# Substitutions in a minibinder against a bacterial glycosyl transferase

The target was a bacterial glycosyl transferase.

Target sequence: MNKLKIAQIAPLWIPVPPRTYGGIELLLSLLTEELVRRGYDITLFASGDSKTKANIVVATEKALWLRKDLRSPHAVITRLLRMVHDRRKQFDLIHNHFDFFMFSLLISNDCPPVLTTLHRPIDEELARVARSFPKMKFCAISNDQRQSAEEKGLEIIDVVHNGIKVQDYTFNEKPNDYFMYLGRLNKDKGVTEAIYAAKEARVKLIVAGNVAGGDEWNYFLHEVQPILNDEGIQFVGQVGFEQKVKLLSDAEGILFPIDRREPFGLVMIEAMACGTPVIAFNRGSVPEVVVDKKTGFIVDDKEEMIEAIKEIGSIKRKDCRKHIEQNFTLNQMVDKYEKIYKKLT

Starting minibinder sequence: GAEERVVEAARRLARSGSPRLEHRFYEALGRVFEERPEGESFPAAVARLARRVRREVPPRDPRERRNLKKAFALVARLFGDEELLAEVRELYA

Co-folded model of the target and the binder:
């Protein structure tokens, strides 16, 4: 099965790998480069500001998030669909990471197998459109996401947890005196809960993250901005990979007050790879990723989060790192995808 | 309009630096985002406004320069726009 010809279809929103934080694009870069290293014939469909050792098909010169003339993103996405369709016979398999936008490939009767990895929460509209394409094969990124999909009538053929290059994450046993929040500045990710918990526990909190605009800008303006300058709170904005690793490795812990069925929560394994324990609400993938009272604390609300902050010193940072080295490596993620590819081809 | 309100909010923010005026500046920016020309991204609109504010609200001293620099830099950091951040740093060097 060496020399399989695989198309990897990236989202067009940001480059692969991302210049700043971008979980899907980081994971896709890791997957793509490792598959190339293993001898696969990989073609990446992505924006032109991407960097890869794979063959690249440039769908748009710049990632859509970075384009100043963001007028008709769906026209560009439609062009991507045509580009993949026109080349479909070059591939033994197409691995789609770009949500429902690529499902129409399967209107064609002569398309090779298409695997879609679901990277976001599954709502009713996604499930409905996915069921319209019974030949599409779906992979989840957590057991909880699989359960959510199956509750909505969507068959999931396998679960592949996210994996990282652990050696790229600095292990640190002697943190500085702050906690960290890293994520979108929205209600679902719970940035305001993180800020309140840090203030009540009287600890410093570094807030790193971004907004997408629209409703998230309004949430930021109304709910986040008024408390962002409070004593002990430091907002640093969106950070690149090197700054992320430094901030995570120097943190006493990360606060992950997630208020949705989180599909995976990549930041949790990134923090634990640095030795940094996680305090997270019990939602979605959290129980699959955090080992309660060993690599962090799984809590039900902000009051329990405040108590967990006080207890963070009971967590051995070596246990956090070891947990990731044993369970969430790049090799484990890619090994699992290889098995899926062999079954589908 | 919405851009003139940003310029006026920036003038008040430069002179005071207060958290309340900072909030009003971001509120005015939100209105520009809603009314911006078709095809212009929000970071592009903010870059254009940063240049306009630099012209129409020249800082009178280092404190006013820092107040405006911090306000625009926060927006650049919030949207993860490194090109905008670099431009803001240059405008208010």
């Amino acid at each position: 099965m060496n020399k399989l010809k695989i198309a990897q279809i990236a989202p067009l929103w940001i480059p692969v790998p991302p210049r700043t934080y971008g979980g899907i694009e980081l994971l896709l870069s890791l997957l793509t480069e490792e598959l190339v290293r293993r001898g696969y014939d990989i073609t990446l469909f992505a924006s032109g500001d991407s960097k890869t050792k794979a063959n690249i098909v440039v769908a748009t010169e710049k990632a859509l998030w970075l384009r100043k003339d963001l007028r008709s993103p769906h026209a560009v996405i439609t062009r991507l669909l045509r580009m993949v369709h026109d080349r479909r016979k070059q591939f033994d398999l197409i691995h789609n990471h770009f949500d429902f936008f690529m499902f129409s490939l399967l209107i064609s009767n002569d398309c090779p197998p298409v695997l879609t990895t679901l990277h976001r929460p599954i709502d009713e509209e996604l499930a409905r459109v996915a069921r319209s394409f019974p030949k599409m094969k779906f992979c989840a990124i957590s057991n909880d996401q699989r359960q959510s999909a199956e509750e909505k009538g969507l068959e999931i053929i396998d679960v592949v947890h996210n994996g990282i290059k652990v050696q790229d994450y600095t292990f640190n046993e002697k943190p500085n005196d702050y906690f960290m929040y890293l994520g979108r500045l929205n209600k679902d990710k719970g940035v305001t809960e993180a800020i309140y918990a840090a203030k009540e526990a009287r600890v410093k909190l570094i807030v790193a993250g971004n907004v997408a605009g629209g409703d998230e800008w309004n949430y930021f303006l109304h709910e986040v901005q008024p408390i962002l300058n409070d004593e002990g709170i430091q907002f640093v904005g969106q950070v690149g990979f090197e700054q992320k690793v430094k901030l995570l490795s120097d943190a006493e812990g990360i606060l992950f007050p997630i208020d949705r069925r989180e599909p995976f929560g990549l930041v949790m394994i990134e923090a634990m790879a640095c030795g940094t324990p996680v305090i997270a609400f019990n939602r979605g993938s959290v129980p699959e990723v955090v080992v309660d009272k060993k690599t962090g604390f799984i809590v039900d609300d902000k009051e329990e989060m405040i108590e967990a902050i006080k207890e963070i010193g009971s967590i051995k940072r070596k246990d956090c790192r070891k947990h990731i080295e044993q369970n969430f490596t790049l090799n484990q993620m890619v090994d699992k995808y290889e098995k899926i590819y062999k079954k589908l081809t | 309009g919405a851009e003139e309100r940003v310029v006026e909010a920036a003038r008040r923010l430069a002179r005071s630096g207060s958290p309340r005026l900072e909030h009003r500046f971001y509120e005015a920016l939100g209105r520009v985002f809603e009314e911006r020309p078709e095809g212009e991204s929000f970071p592009a609109a903010v870059a254009r406004l940063a240049r306009r504010v630099r012209r129409e609200v020249p800082p009178r001293d280092p404190r006013e320069r820092r107040n405006l620099k911090k306000a625009f830099a926060l927006v650049a950091r919030l949207f993860g726009d490194e090109e905008l951040l670099a431009e803001v740093r240059e405008l208010y060097a």

All structures and binding outcomes here were computed predictions of the interface and its quality, and none was checked by experiment.

## Round 1: F33I

F33I, in the binder's second helix, was predicted to leave binding about the same. The phenylalanine had rested against target G214, whereas isoleucine found no lasting partner. Binder Y26 also lost contact with target W217, and binder A44 with target K68. These contacts appeared dispensable here, and the starting design remained the current lead.

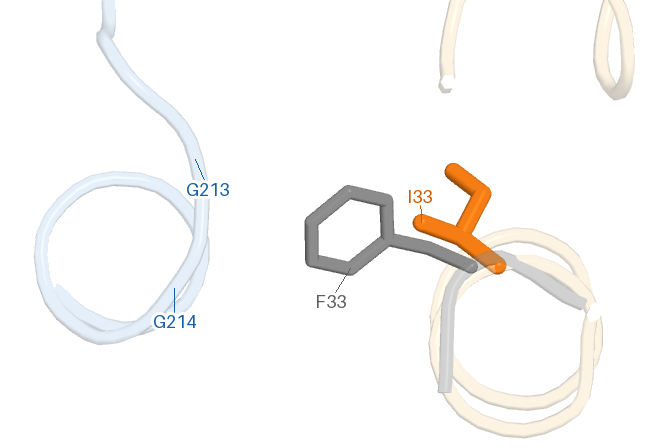
F33I near target G213 and G214, with the old side chain in gray, the new one in orange and target residues in blue. Dashes in these pictures mark polar contacts in a single prediction; the description keeps to bonds found in a majority of the models.

## Round 2: H23R

With H23R, also in helix 2, the design was about as likely to bind, by the model. Histidine had lain against target L221 and hydrogen-bonded to target Q225, while arginine bonded to the L221 backbone instead. Binder F33 replaced binder F42 against target W217, and the backbone hydrogen bonds from binder R77 and G80 to target Q238 disappeared. The rearrangement brought no net benefit and was not kept.

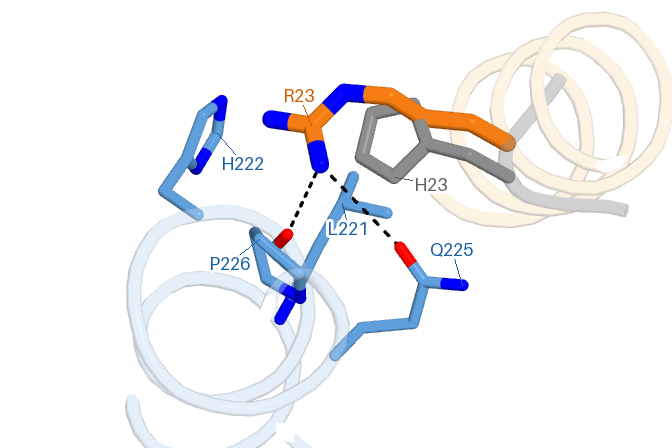
H23R with target L221, H222, Q225 and P226.

## Round 3: E83D

The helix 5 substitution E83D made no appreciable difference to predicted binding. Glutamate had only grazed target K62 and K68, and aspartate, with the same charge on a shorter side chain, made no persistent contact. There was probably little to lose, and E83 stayed.

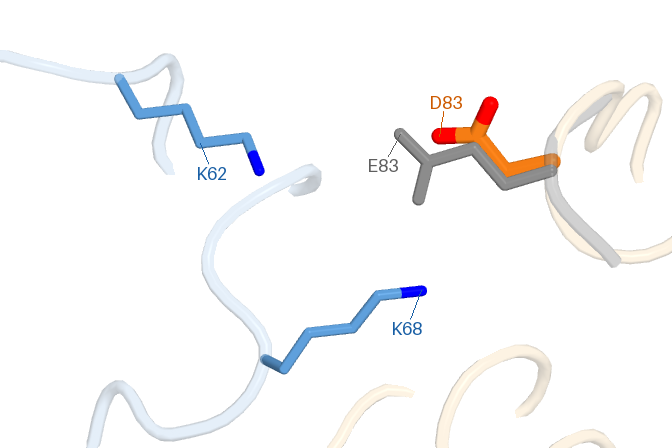
E83D with target lysines K62 and K68.

## Round 4: L29F

L29F, in helix 2, was expected to give neither a stronger nor a weaker binder. Leucine had made no stable contact, but phenylalanine reached target W217, as did binder F33. Meanwhile binder F42 moved from W217 to target G213, binder L78 lost W217, and binder G80 lost its hydrogen bond to target Q238. The tryptophan seemed merely to have exchanged partners, and the substitution was dropped.

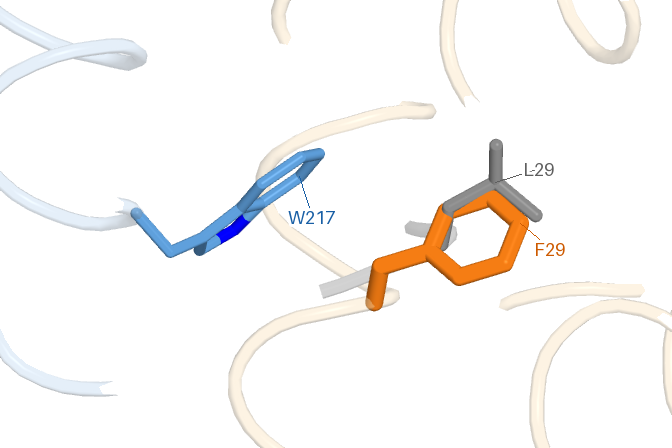
L29F beside target W217.

## Round 5: F42I

F42I, in helix 3, was predicted to strengthen binding. Phenylalanine had leaned on target W217, while the smaller isoleucine only brushed target G213. Binder F33 now met W217, and binder E83 formed a salt bridge with target K68. Binder A44, R77 and L78 lost their contacts with target K68, Q238 and W217, respectively.

Less bulk may have let neighbouring residues settle more favorably, although the F33 contact alone could not explain the gain, having also appeared in rounds 2 and 4. The F42I design became the current lead.

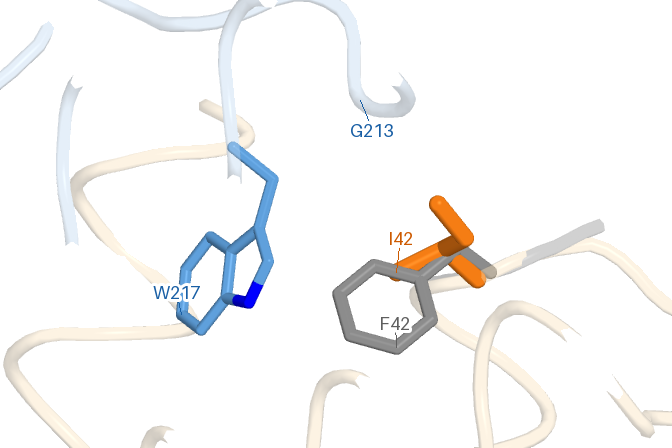
F42I with target G213 and W217.

## Round 6: G30Y

Adding G30Y in helix 2 made the design less likely to bind, by the model. Glycine had scarcely reached target W217, whereas tyrosine lay against both W217 and target N218. The added contacts did not explain the decline, though a large ring may have crowded a spot where the helix passed close to the target. Glycine was retained.

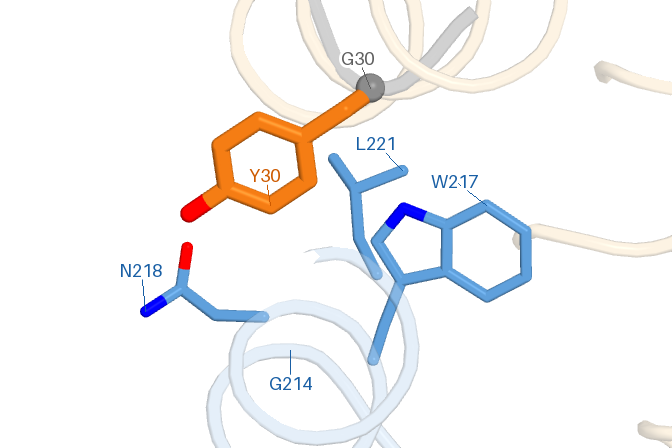
G30Y among target G214, W217, N218 and L221.

## Round 7: R89L

R89L, in helix 5, was expected to yield a stronger binder. Neither arginine nor leucine had a lasting contact with the target, and the only addition was between binder L74 and target F220. Leucine suits helices and removed a positive charge, so an indirect effect was plausible, but the contacts left the cause unclear. F42I/R89L became the current lead.

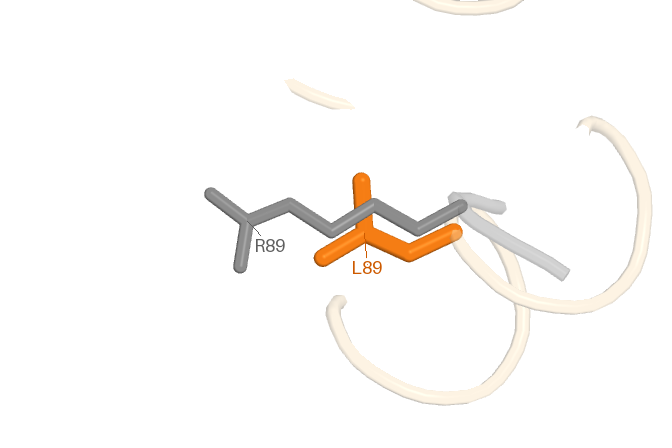
R89L, with no target residue close enough to be drawn.

## Round 8: L74F

L74F, in helix 4, was predicted to weaken binding. Leucine had sat against target F220 and F235. Phenylalanine kept both and reached target L228, while binder Y26 gained target L221. The contacts gave no obvious reason for the setback, but the rigid ring may have fitted this hydrophobic patch less comfortably than leucine. The current lead was unchanged.

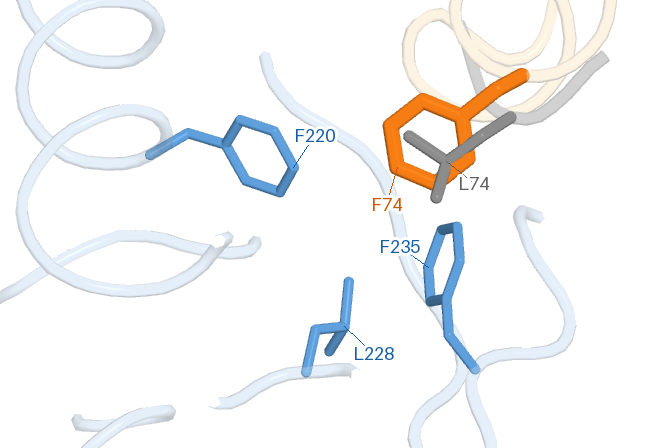
L74F with target F220, L228 and F235.

## Round 9: G30Y

On the F42I/R89L background, G30Y was expected to give a much weaker binder. Tyrosine turned glycine's glancing approach to target W217 into a firm contact, this time without target N218. Binder Y26 gained target L221, and binder R77 recovered its backbone hydrogen bond to target Q238. Crowding again seemed possible, since no lost contact accounted for the drop. The substitution was discarded.

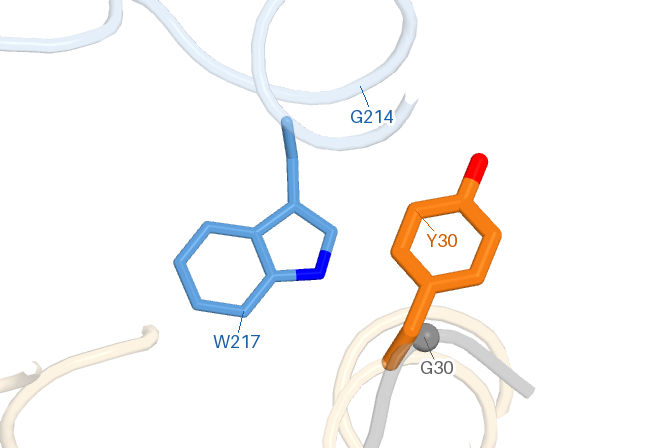
G30Y beside target G214 and W217.

## Round 10: E27L

By the model, E27L in helix 2 left the design less likely to bind. Glutamate had rested against target L221, which leucine only skimmed despite being hydrophobic. New contacts from binder Y26 to target L221 and from binder R77 to target G237 did not compensate. Glutamate may have suited the site because its methylene groups can meet a nonpolar neighbour while its charged tip stays in water. E27 was kept.

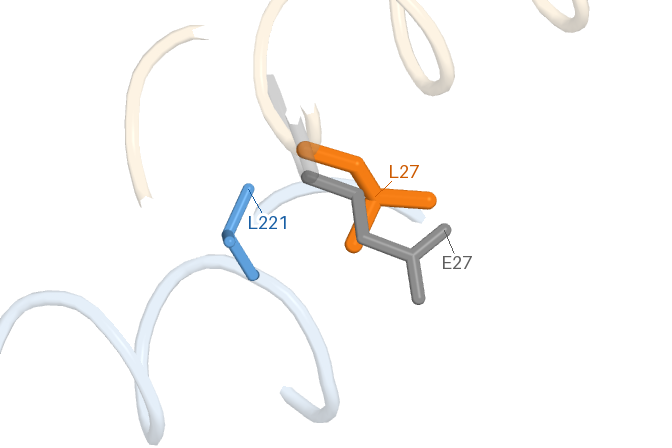
E27L beside target L221.

## Round 11: F79M

Weaker binding was predicted for F79M, in helix 4. The phenylalanine had spanned target V211, G213 and W217, but methionine held only W217, and binder L74 lost target F220. A flexible chain apparently could not replace a broad ring lying across both the target's loop and its adjoining helix. The current lead kept F79.

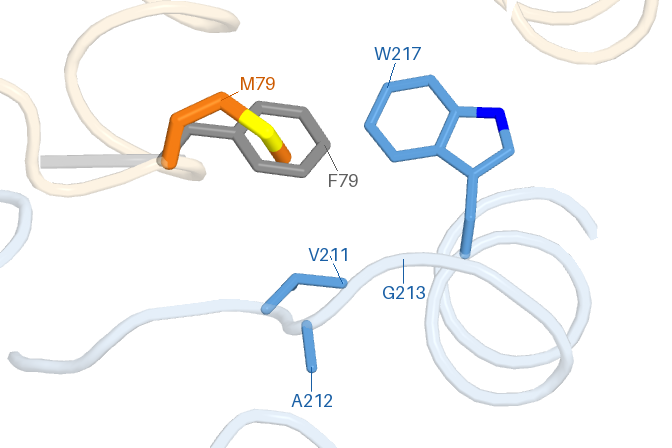
F79M with target V211, A212, G213 and W217.

## Round 12: L78Y

L78Y, in helix 4, made the design more likely to bind, by the model. Leucine had contacted target V211, W217, F220 and F235, with a backbone-to-backbone hydrogen bond to V211. Tyrosine gave up the packing against V211 but preserved that bond and the aromatic contacts. It also lay against target Q225 and hydrogen-bonded to it.

Elsewhere, binder Y26 gained a backbone hydrogen bond to target W217 and contact with target L221, and binder I42 met target G214. Binder H23 lost its bond to Q225, and binder L74 left F220 and F235. Tyrosine probably suited the site by offering a ring to the aromatic patch and a hydroxyl to the glutamine at its edge. F42I/L78Y/R89L became the current lead.

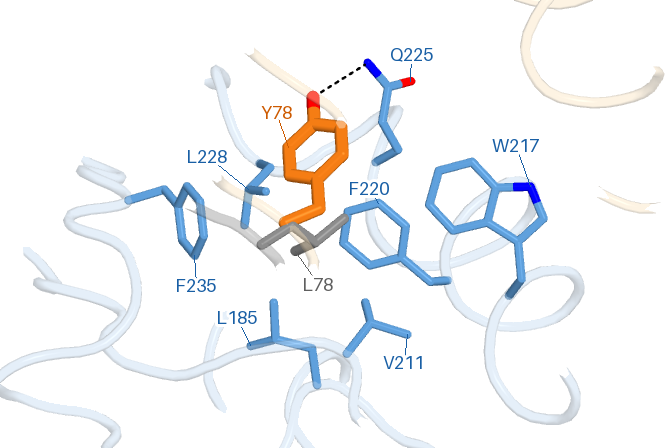
L78Y among target V211, W217, F220, Q225 and F235.

## Round 13: G30Y

With binder Y78 in place, G30Y was predicted to weaken binding. As in round 6, tyrosine settled against target W217 and N218, where glycine had hardly touched W217. The same direction on three backgrounds suggested a local cause, such as too little room for a ring. The current lead stood.

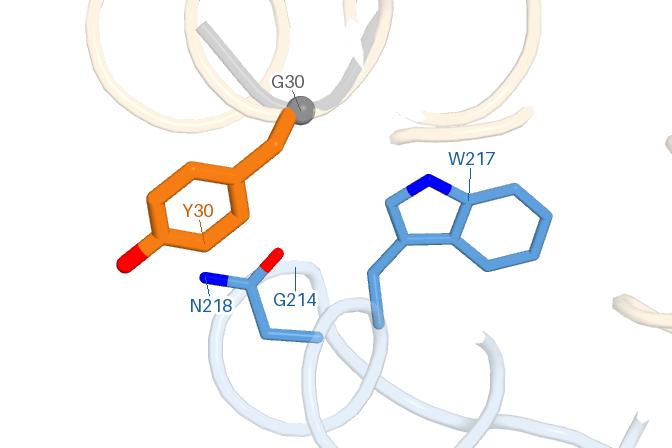
G30Y with target G214, W217 and N218.

## Round 14: E27L

E27L, now on the F42I/L78Y/R89L background, left predicted binding essentially unchanged. Glutamate's contact with target L221 gave way to faint leucine contacts with L221 and target H222. The penalty from round 10 thus seemed to depend on the surrounding interface, but leucine still offered no advantage and was not adopted.

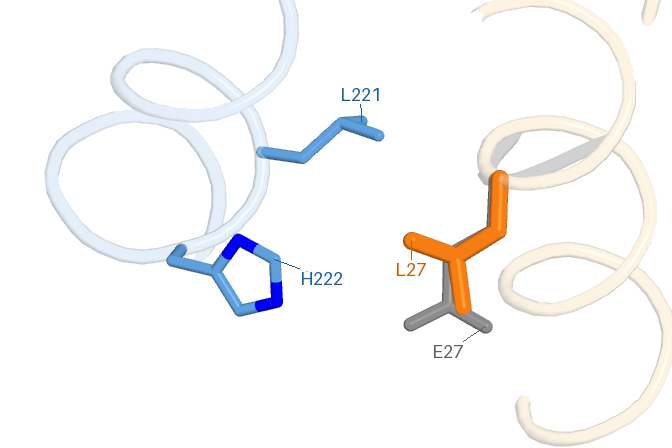
E27L near target L221 and H222.

## Round 15: L74F

Placing L74F alongside binder Y78 made the design far less likely to bind, by the model. Leucine no longer had a regular target partner, while phenylalanine engaged target F220, L228 and F235. Binder Y78 gained target L185 but lost F235, along with both its packing and its hydrogen bond with target Q225.

The two binder rings appeared to compete for the same patch, which could explain why an already unfavorable substitution cost more than in round 8. L74 was retained.

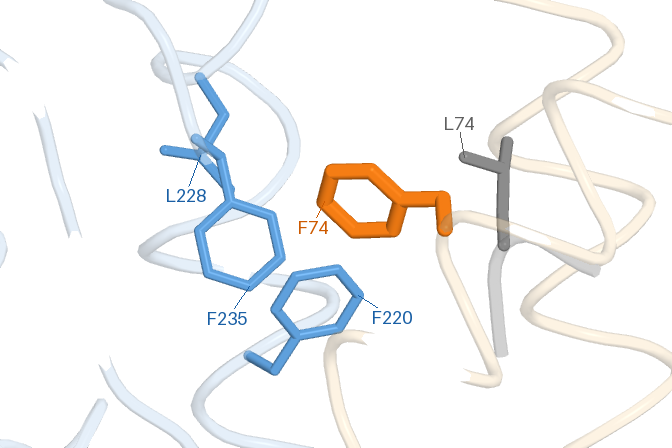
L74F beside target F220, L228 and F235.

## Round 16: E27M

The E27M variant was expected to bind about as well as the current lead. Methionine lay against target H222, whereas glutamate had contacted target L221. This looked like an even trade between adjacent residues on the target helix, and the substitution was not carried forward.

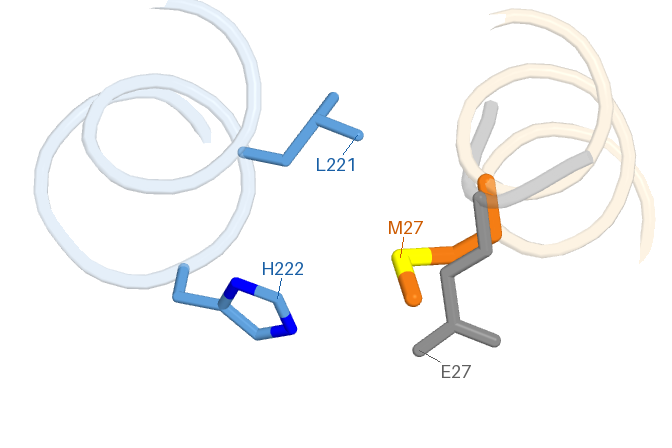
E27M with target L221 and H222.

## The resulting design: F42I/L78Y/R89L

The best design carried F42I/L78Y/R89L. It was expected to be a much stronger binder than the starting design, and its interface was modelled with confidence.

Final minibinder sequence: GAEERVVEAARRLARSGSPRLEHRFYEALGRVFEERPEGESIPAAVARLARRVRREVPPRDPRERRNLKKAFALVARYFGDEELLAEVLELYA

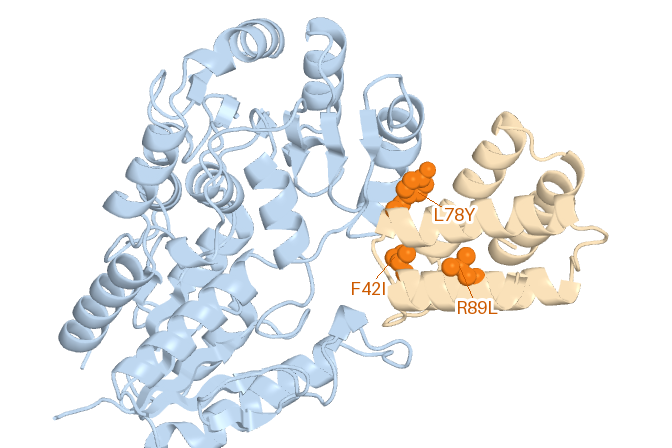
The whole final complex, with the target in pale blue, the binder in pale orange and the side chains changed by F42I/L78Y/R89L as orange spheres.

## What this target wanted from a binder

The predictions favored aromatic side chains on the largely hydrophobic surface formed by target V211, W217, F220, L221 and F235. Binder Y26, F33, Y78 and F79 all gathered around W217. Position 78 did better with tyrosine, which combined aromatic packing with a hydrogen bond to target Q225 while keeping the backbone bond to V211. Position 79 preferred phenylalanine to methionine. Position 33 tolerated isoleucine in the starting design, and Y26 was never varied.

Around this core, binder H23 and E27 met target L221, binder A44 met target K68, and binder E83 ended in a salt bridge with target K62. None of the replacements tried at 23, 27 or 83 improved predicted binding. The model preferred isoleucine to phenylalanine at binder position 42, beside target G214, and leucine to arginine at binder position 89, which had no steady contact of its own.

The predictions argued against removing the ring at binder position 79, and against adding rings at 30 and 74, where glycine and leucine fared better on every background tried. G30Y and L74F both touched more of the target yet weakened predicted binding, suggesting that extra bulk helped only where it had room and left the important neighbouring contacts in place.